Interviewer: The target is UPF0125 protein Ga0061068_105152, from Pseudomonadota.

Target sequence: MAELRVDLVYAPAPGVIERVPLILPAGATVRDAVERSGILERHPDLRPSWERACSLFGRLVPPETPLADGDRVELTRPLIADPKAVRRRRARTPRDKNPEERTAP

Starting minibinder: QLYSREAWADFRLEINAWAYYYQIYEDPKPIKKTIKKFAPGASDKTIRDFVKQLAKADSLEEYNKALDDFYKKVKEEEENQ

The two are predicted to dock like this:
Amino acid sequence: MAELRVDLVYAPAPGVIERVPLILPAGATVRDAVERSGILERHPDLRPSWERACSLFGRLVPPETPLADGDRVELTRPLIADPKAVRRRRARTPRDKNPEERTAP
Amino acid sequence: QLYSREAWADFRLEINAWAYYYQIYEDPKPIKKTIKKFAPGASDKTIRDFVKQLAKADSLEEYNKALDDFYKKVKEEEENQ
């Protein structure tokens, strides 16, 4: 089938853009792009959270989202630089369990 | 300006990186400067509110809401010129 030309883009630091051009088979997903790019091996701190931080042209999407030719996948850094916020969230009530709003856009 | 999907996506990526810098160093000047560069019509209040929302976001939904709110505010402010 047709091949997809996809860019994967990540900013590991201010002023630094890591762009990985990819050729993927038709039917490939965002997950396939992320895994084939090697980005998780270069930035292992993304492994716990990257699935919630994928976007296509600025619109957050689940990793299962099928890709189209010319798509640009962006990984945004999870807010891991705020460990105090993470500790505060754990101390609060568990109202932050996985809600039905996984379709937030 | 934030007129195209590509420009918006670039903005999101750069803001994410500068939000990380702000969280580490507690210096909002670079992220505010970056916001003004991409959205020169944004008021100081709009920028301050956006940065504050980003600093407090603890879920994907809250992060997205901050970006969506900012986009809407900037578009509104730009149209009022």
């Amino acid at each position: 089938m047709a091949e997809l030309r996809v860019d994967l883009v990540y900013a590991p630091a201010p002023g630094v853009i890591e762009r990985v051009p990819l050729i993927l088979p038709a039917g490939a997903t965002v997950r396939d792009a992320v895994e084939r790019s090697g980005i998780l091996e270069r930035h292992p701190d993304l492994r716990p959270s990257w699935e919630r931080a994928c976007s296509l042209f600025g619109r957050l999407v689940p990793p299962e989202t099928p890709l189209a030719d010319g798509d640009r996948v962006e990984l945004t850094r999870p807010l891991i630089a705020d460990p105090k916020a993470v500790r505060r969230r754990r101390a609060r009530t568990p109202r932050d369990k996985n809600p039905e709003e996984r379709t937030a856009p | 300006q934030l007129y195209s999907r590509e420009a918006w996506a670039d903005f999101r990526l750069e803001i994410n990186a500068w939000a990380y810098y702000y969280q580490i160093y507690e210096d909002p000047k670079p992220i505010k400067k970056t916001i003004k560069k991409f959205a020169p019509g944004a008021s100081d209040k709009t920028i301050r509110d956006f940065v504050k929302q980003l600093a407090k976001a603890d879920s994907l939904e809250e992060y997205n809401k901050a970006l969506d709110d900012f986009y809407k505010k900037v578009k509104e402010e730009e149209e009022n010129q």

Designer: Every structure and change in binding described here is computed rather than measured.

Interviewer: How does the binder fare with L60P+N64Q, in helix 4?

Designer: It outperforms the starting design in silico and becomes the incumbent. Binder L60 rests against the target's own L60, and proline keeps that contact while adding target R52 and A53. Q64 only grazes target G58 and L60, where N64 had closer contact with L60. Binder R12 also gains a hydrogen bond to target S55, and binder E61 a salt bridge to target R52. The helix may sit better, though neither substitution can be credited alone.

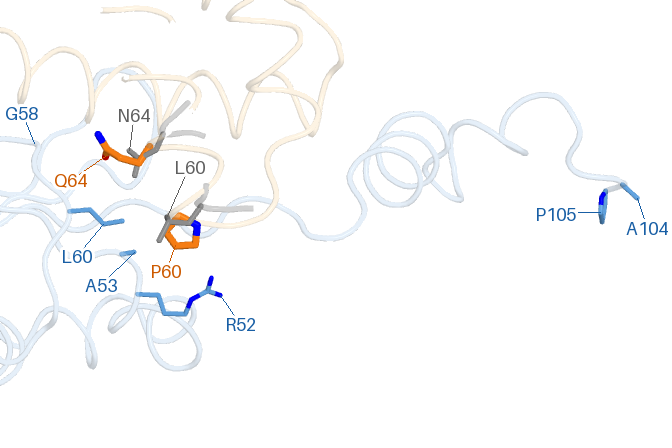
L60P+N64Q, with old side chains in gray, new ones in orange, and target residues including R52, A53, G58 and L60 in blue. Here and below, any dashes link polar atoms that lie close in one sampled model; the text follows the consensus of the predictions, so the two can differ.

Interviewer: What about A9Y, in helix 1?

Designer: That candidate underperforms the incumbent in silico. Alanine lies against target F57, while tyrosine also reaches target G58 and R72. Binder R12 gains a salt bridge to target E74, but binder R5 loses its contact with F57. The ring may crowd a spot suited to a methyl group.

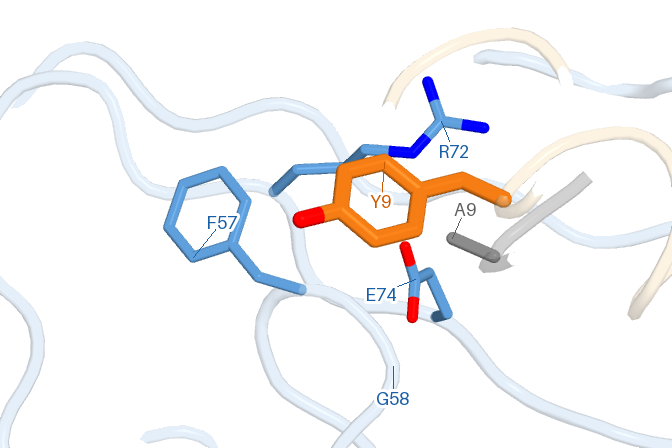
A9Y beside target F57, G58, R72 and E74.

Interviewer: And A17V, further along that helix?

Designer: It comes out about level, so alanine stays. Valine keeps the contacts with target A13 and P14 and adds target A11. A little more hydrophobic bulk seems tolerated, without evident benefit.

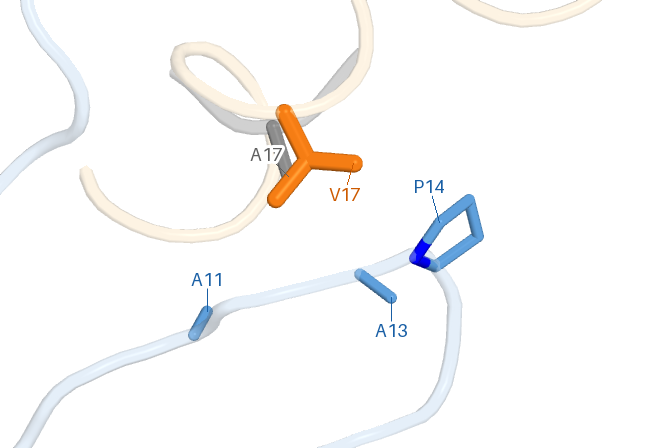
A17V with target A11, A13 and P14.

Interviewer: What does A9L do?

Designer: In silico, it underperforms. Leucine keeps target F57 and adds target R72, and the salt bridge from binder R12 to target E74 appears again. Both larger side chains add contacts yet fare worse, which suggests that position 9 needs to be small for the helix to lie close.

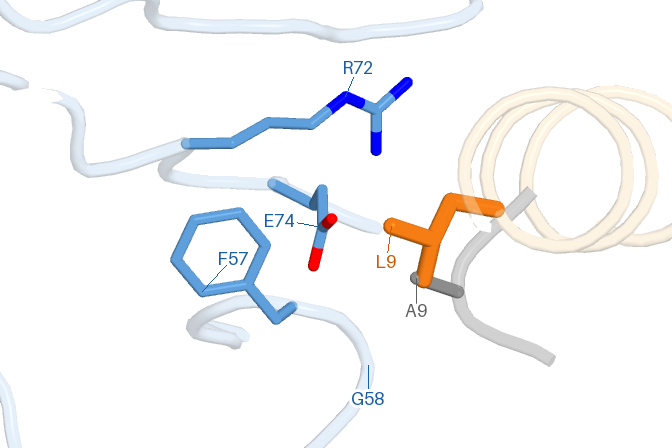
A9L near target F57, G58, R72 and E74.

Interviewer: How about R12D, also in helix 1?

Designer: This substitution underperforms and is dropped. Arginine hydrogen-bonds to target S55 and lies against target G58. With aspartate, no reliable binding arrangement is predicted, so there are no new contacts to read. A short, acidic side chain probably cannot replace arginine's reach and hydrogen-bond donors.

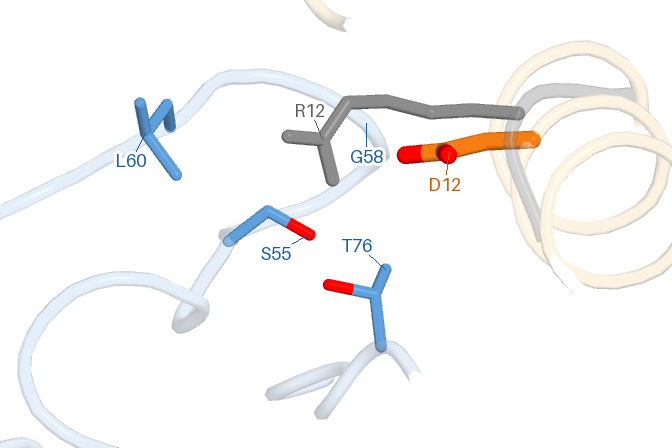
R12D with target S55, G58, L60 and T76.

Interviewer: What happens with W18Y, on the same helix?

Designer: It outperforms the incumbent in silico and is carried forward. Both rings rest on target P14, but tyrosine adds a hydrogen bond to the backbone of target G15, presumably through its hydroxyl. Binder L13 and E14 also gain contact with target I17, and binder A17 with target A11. The smaller ring may let the helix settle against this loop.

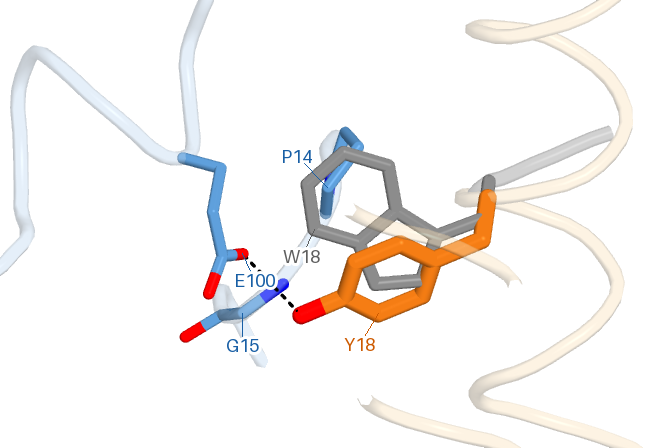
W18Y beside target P14 and G15.

Interviewer: And K33N, in helix 2?

Designer: The candidate roughly ties with the incumbent and is not kept. Neither lysine nor asparagine makes lasting contact with the target, which fits the lack of effect.

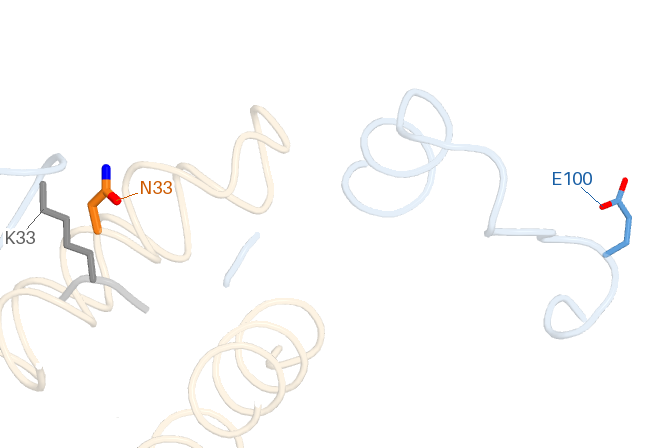
K33N shown with target E100.

Interviewer: How does R5I+Y20R, in helix 1, compare?

Designer: It performs about the same, so the incumbent stands. Isoleucine touches target F57, as binder R5 does. Binder Y20 lies against target R77 and I80, whereas the new arginine keeps R77 and hydrogen-bonds to the backbone of target P78. That puts two positive charges close together, which may offset the new bond.

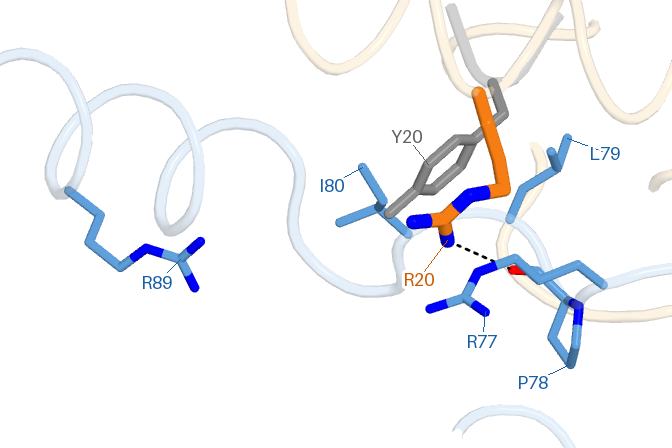
Y20R among target R77, P78, L79, I80 and R89.

Interviewer: What about I24N+D27N, in helix 1 and the following loop?

Designer: The pair underperforms in silico. Binder I24 brushes target I80, V86 and R90, while asparagine just skims target D82. Position 27 has no stable target contact either way. Further off, binder L13 trades target Y10, A11 and I17 for target E74. Losing that hydrophobic seat may be the cost, though the local contacts don't explain why it happens.

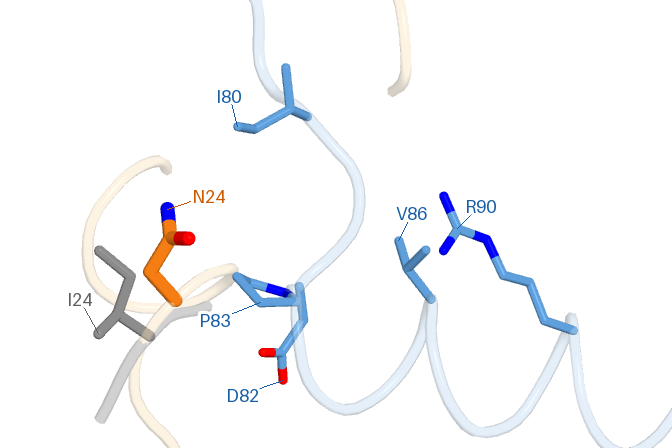
I24N with target I80, D82, P83, V86 and R90.

Interviewer: And Q23I, in helix 1?

Designer: This one outperforms in silico and becomes the incumbent. Glutamine touches target I80 and hydrogen-bonds to its backbone. Isoleucine instead sits against target L79, and its own backbone bonds to target R89. Binder A19 also picks up L79, so covering that leucine with nonpolar side chains plausibly outweighs the lost bond.

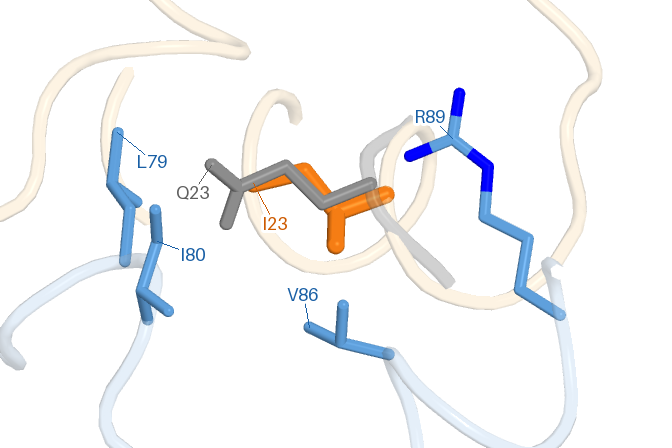
Q23I near target L79, I80, V86 and R89.

Interviewer: What comes of N16Q+E26D, in helix 1 and the loop after it?

Designer: It underperforms by a wide margin. Glutamine keeps asparagine's contact with target T76 and its hydrogen bond to the backbone of target R77, but no longer nestles against R77. The shorter aspartate at 26 loses target R89. Binder L13 also loses target I17, and binder A17 loses target A11. The extra length at 16 may push the helix outward, but the two effects cannot be separated.

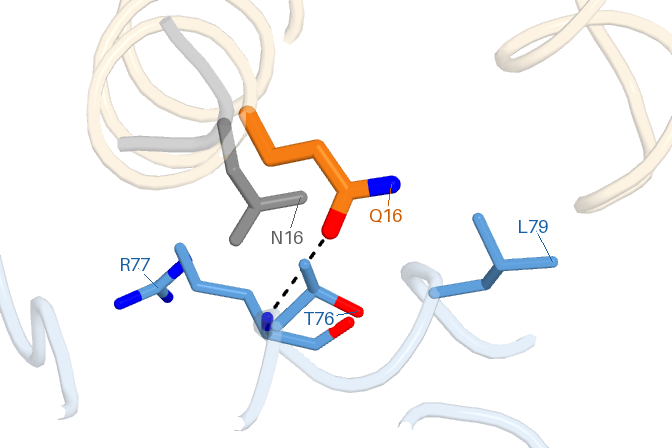
N16Q beside target T76, R77 and L79.

Interviewer: How about L13P+Y20T, both in helix 1?

Designer: That candidate falls far below the incumbent in silico. Binder L13 sits among target V9, Y10, A11 and I17, and binder Y20 covers target R77 and L79. The variant cannot be placed on the target with confidence. Proline likely disrupts the helix, and threonine offers much less surface than tyrosine, so either could contribute.

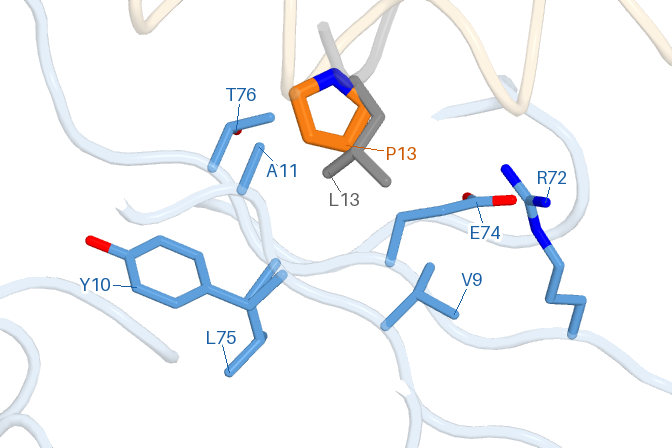
L13P laid onto the earlier design's pose, with target residues including V9, Y10, A11 and E74.

Interviewer: And Y25H+D58K, in helix 1 and the loop before helix 4?

Designer: Together they outperform the incumbent in silico, and both are kept. Position 25 has no persistent target contact before or after. Binder D58 rests against target I80, which lysine only grazes. The contacts don't explain this gain.

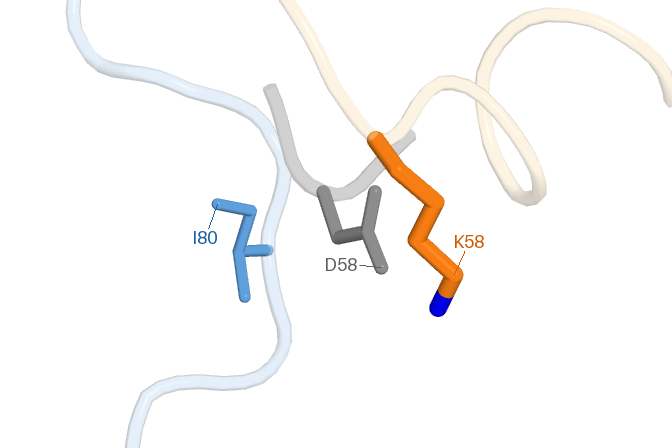
D58K with target I80.

Interviewer: What does A17W+H25K do in helix 1?

Designer: It underperforms heavily. Alanine fits against target A11 and A13, whereas tryptophan meets target A13 and P14, and the binder shifts. Binder E6 gains target F57, but binder Y21, P60 and Y63 lose target P14, A53 and L79, respectively. Position 25 still makes no lasting contact, so bulk at 17 is the likelier cause, though it is not isolated.

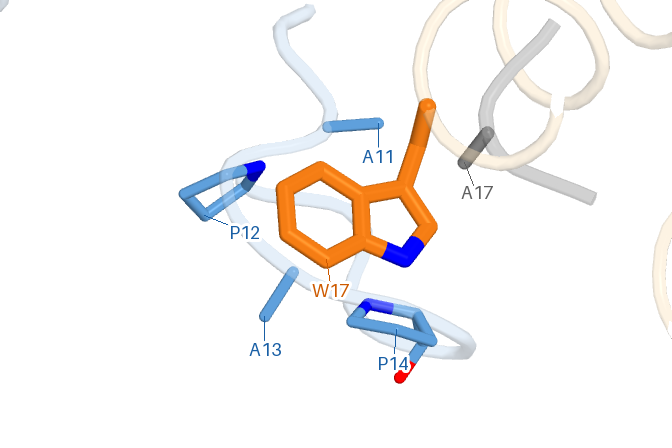
A17W beside target A11, P12, A13 and P14.

Interviewer: What about A9E+N16L, on that same helix?

Designer: In silico it underperforms severely, and no dependable arrangement emerges. In the incumbent, A9 meets target F57, and N16 meets target T76 and R77. Glutamate would bring size and charge to an aromatic surface, while leucine's side chain cannot hydrogen-bond to the R77 backbone. Both are plausible costs.

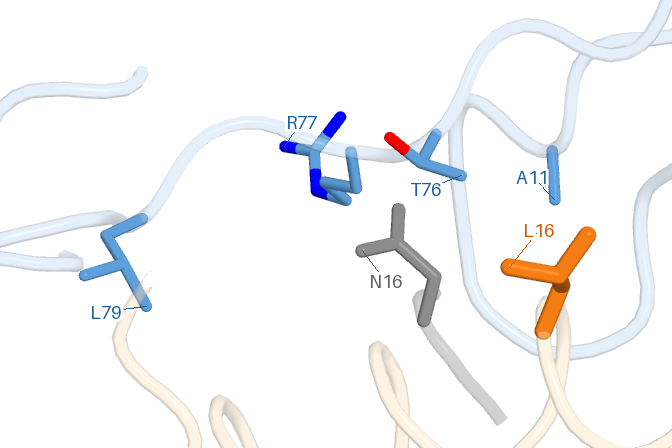
N16L with target A11, T76, R77 and L79.

Interviewer: And L54F, in helix 3?

Designer: It greatly underperforms the incumbent. Leucine makes only glancing contact with target L79, yet with phenylalanine the binder's placement becomes uncertain. So light a contact hardly explains that, and the ring may instead disturb the binder's own packing.

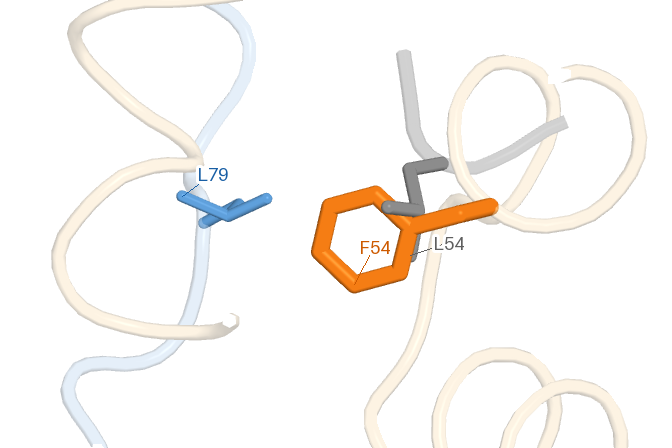
L54F near target L79.

Interviewer: How does A9T+A17F, in helix 1, fare?

Designer: The pair underperforms by a large margin in silico. Binder A9 touches target F57 and binder A17 touches target A11 and A13, but the variant has no trustworthy placement. Both alanines give way to larger side chains, which fits the idea of limited room along this face.

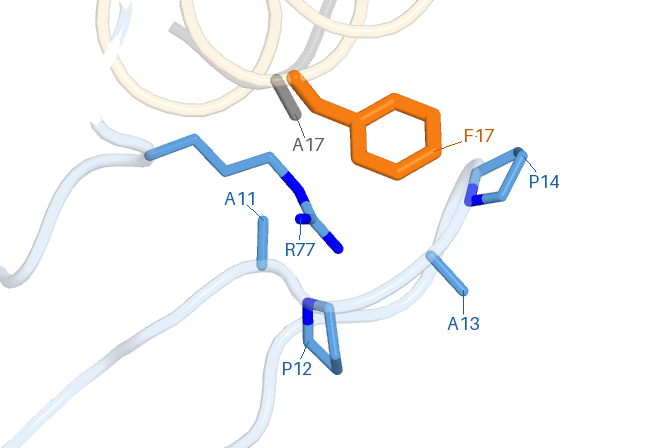
A17F among target A11, P12, A13, P14 and R77.

Interviewer: What about E14F+Q64Y, in helices 1 and 4?

Designer: This candidate underperforms sharply. Phenylalanine touches target I17, as glutamate does. Where glutamine skims target G58 and L60, tyrosine lies against L60 and hydrogen-bonds to target S55. Binder Y63 gains target T76, while binder P60 loses target L60. These contacts don't account for so large a drop.

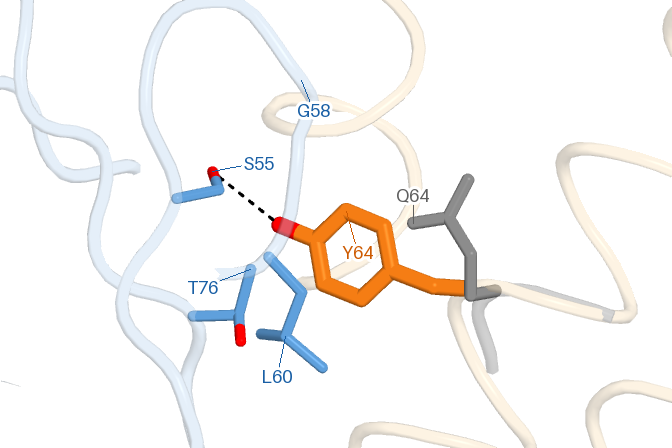
Q64Y beside target S55, G58, L60 and T76.

Interviewer: Which design is best overall?

Designer: The one carrying W18Y+Q23I+Y25H+D58K+L60P+N64Q. It far outperforms the starting design in silico, and its interface is predicted with confidence.

Final sequence: QLYSREAWADFRLEINAYAYYYIIHEDPKPIKKTIKKFAPGASDKTIRDFVKQLAKAKSPEEYQKALDDFYKKVKEEEENQ

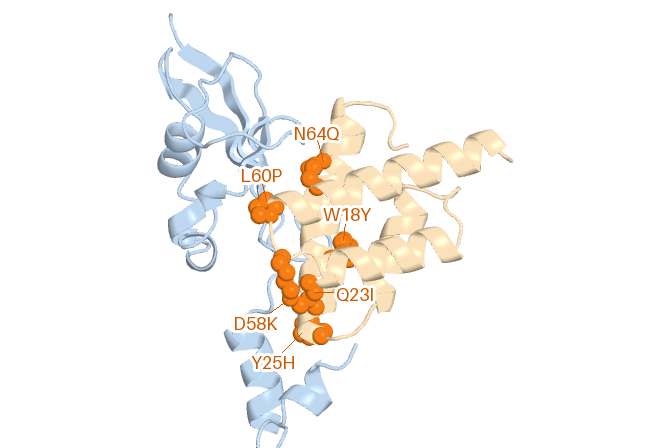
The whole final complex, with the target in pale blue, the binder in pale orange and side chains that differ from the start as orange spheres.

Interviewer: What does this target want from a binder?

Designer: The predictions favor an interface carried mainly by helix 1, with binder L13 in the hydrophobic patch of target V9, Y10, A11 and I17. On either side they favor small residues: alanine at 9, against target F57, and alanine or valine at 17. Polar anchors accompany these, with binder D10 pairing with target R72, binder R12 bonding to target S55, and binder N16 to the backbone of target R77.

They also favor tyrosine at 18, for target P14 and the G15 backbone, and a hydrophobic residue at 23, joining binder A19, Y20 and Y63 around target L79. In helix 4, proline at 60, introduced along with glutamine at 64, meets target R52, A53 and L60.

The predictions disfavor bulk at 9, aspartate at 12 and phenylalanine at 54. Less directly, since the evidence comes from paired substitutions, they argue against aromatic rings at 17, proline at 13 and replacing N16. Extra contacts alone do not reliably improve predicted binding.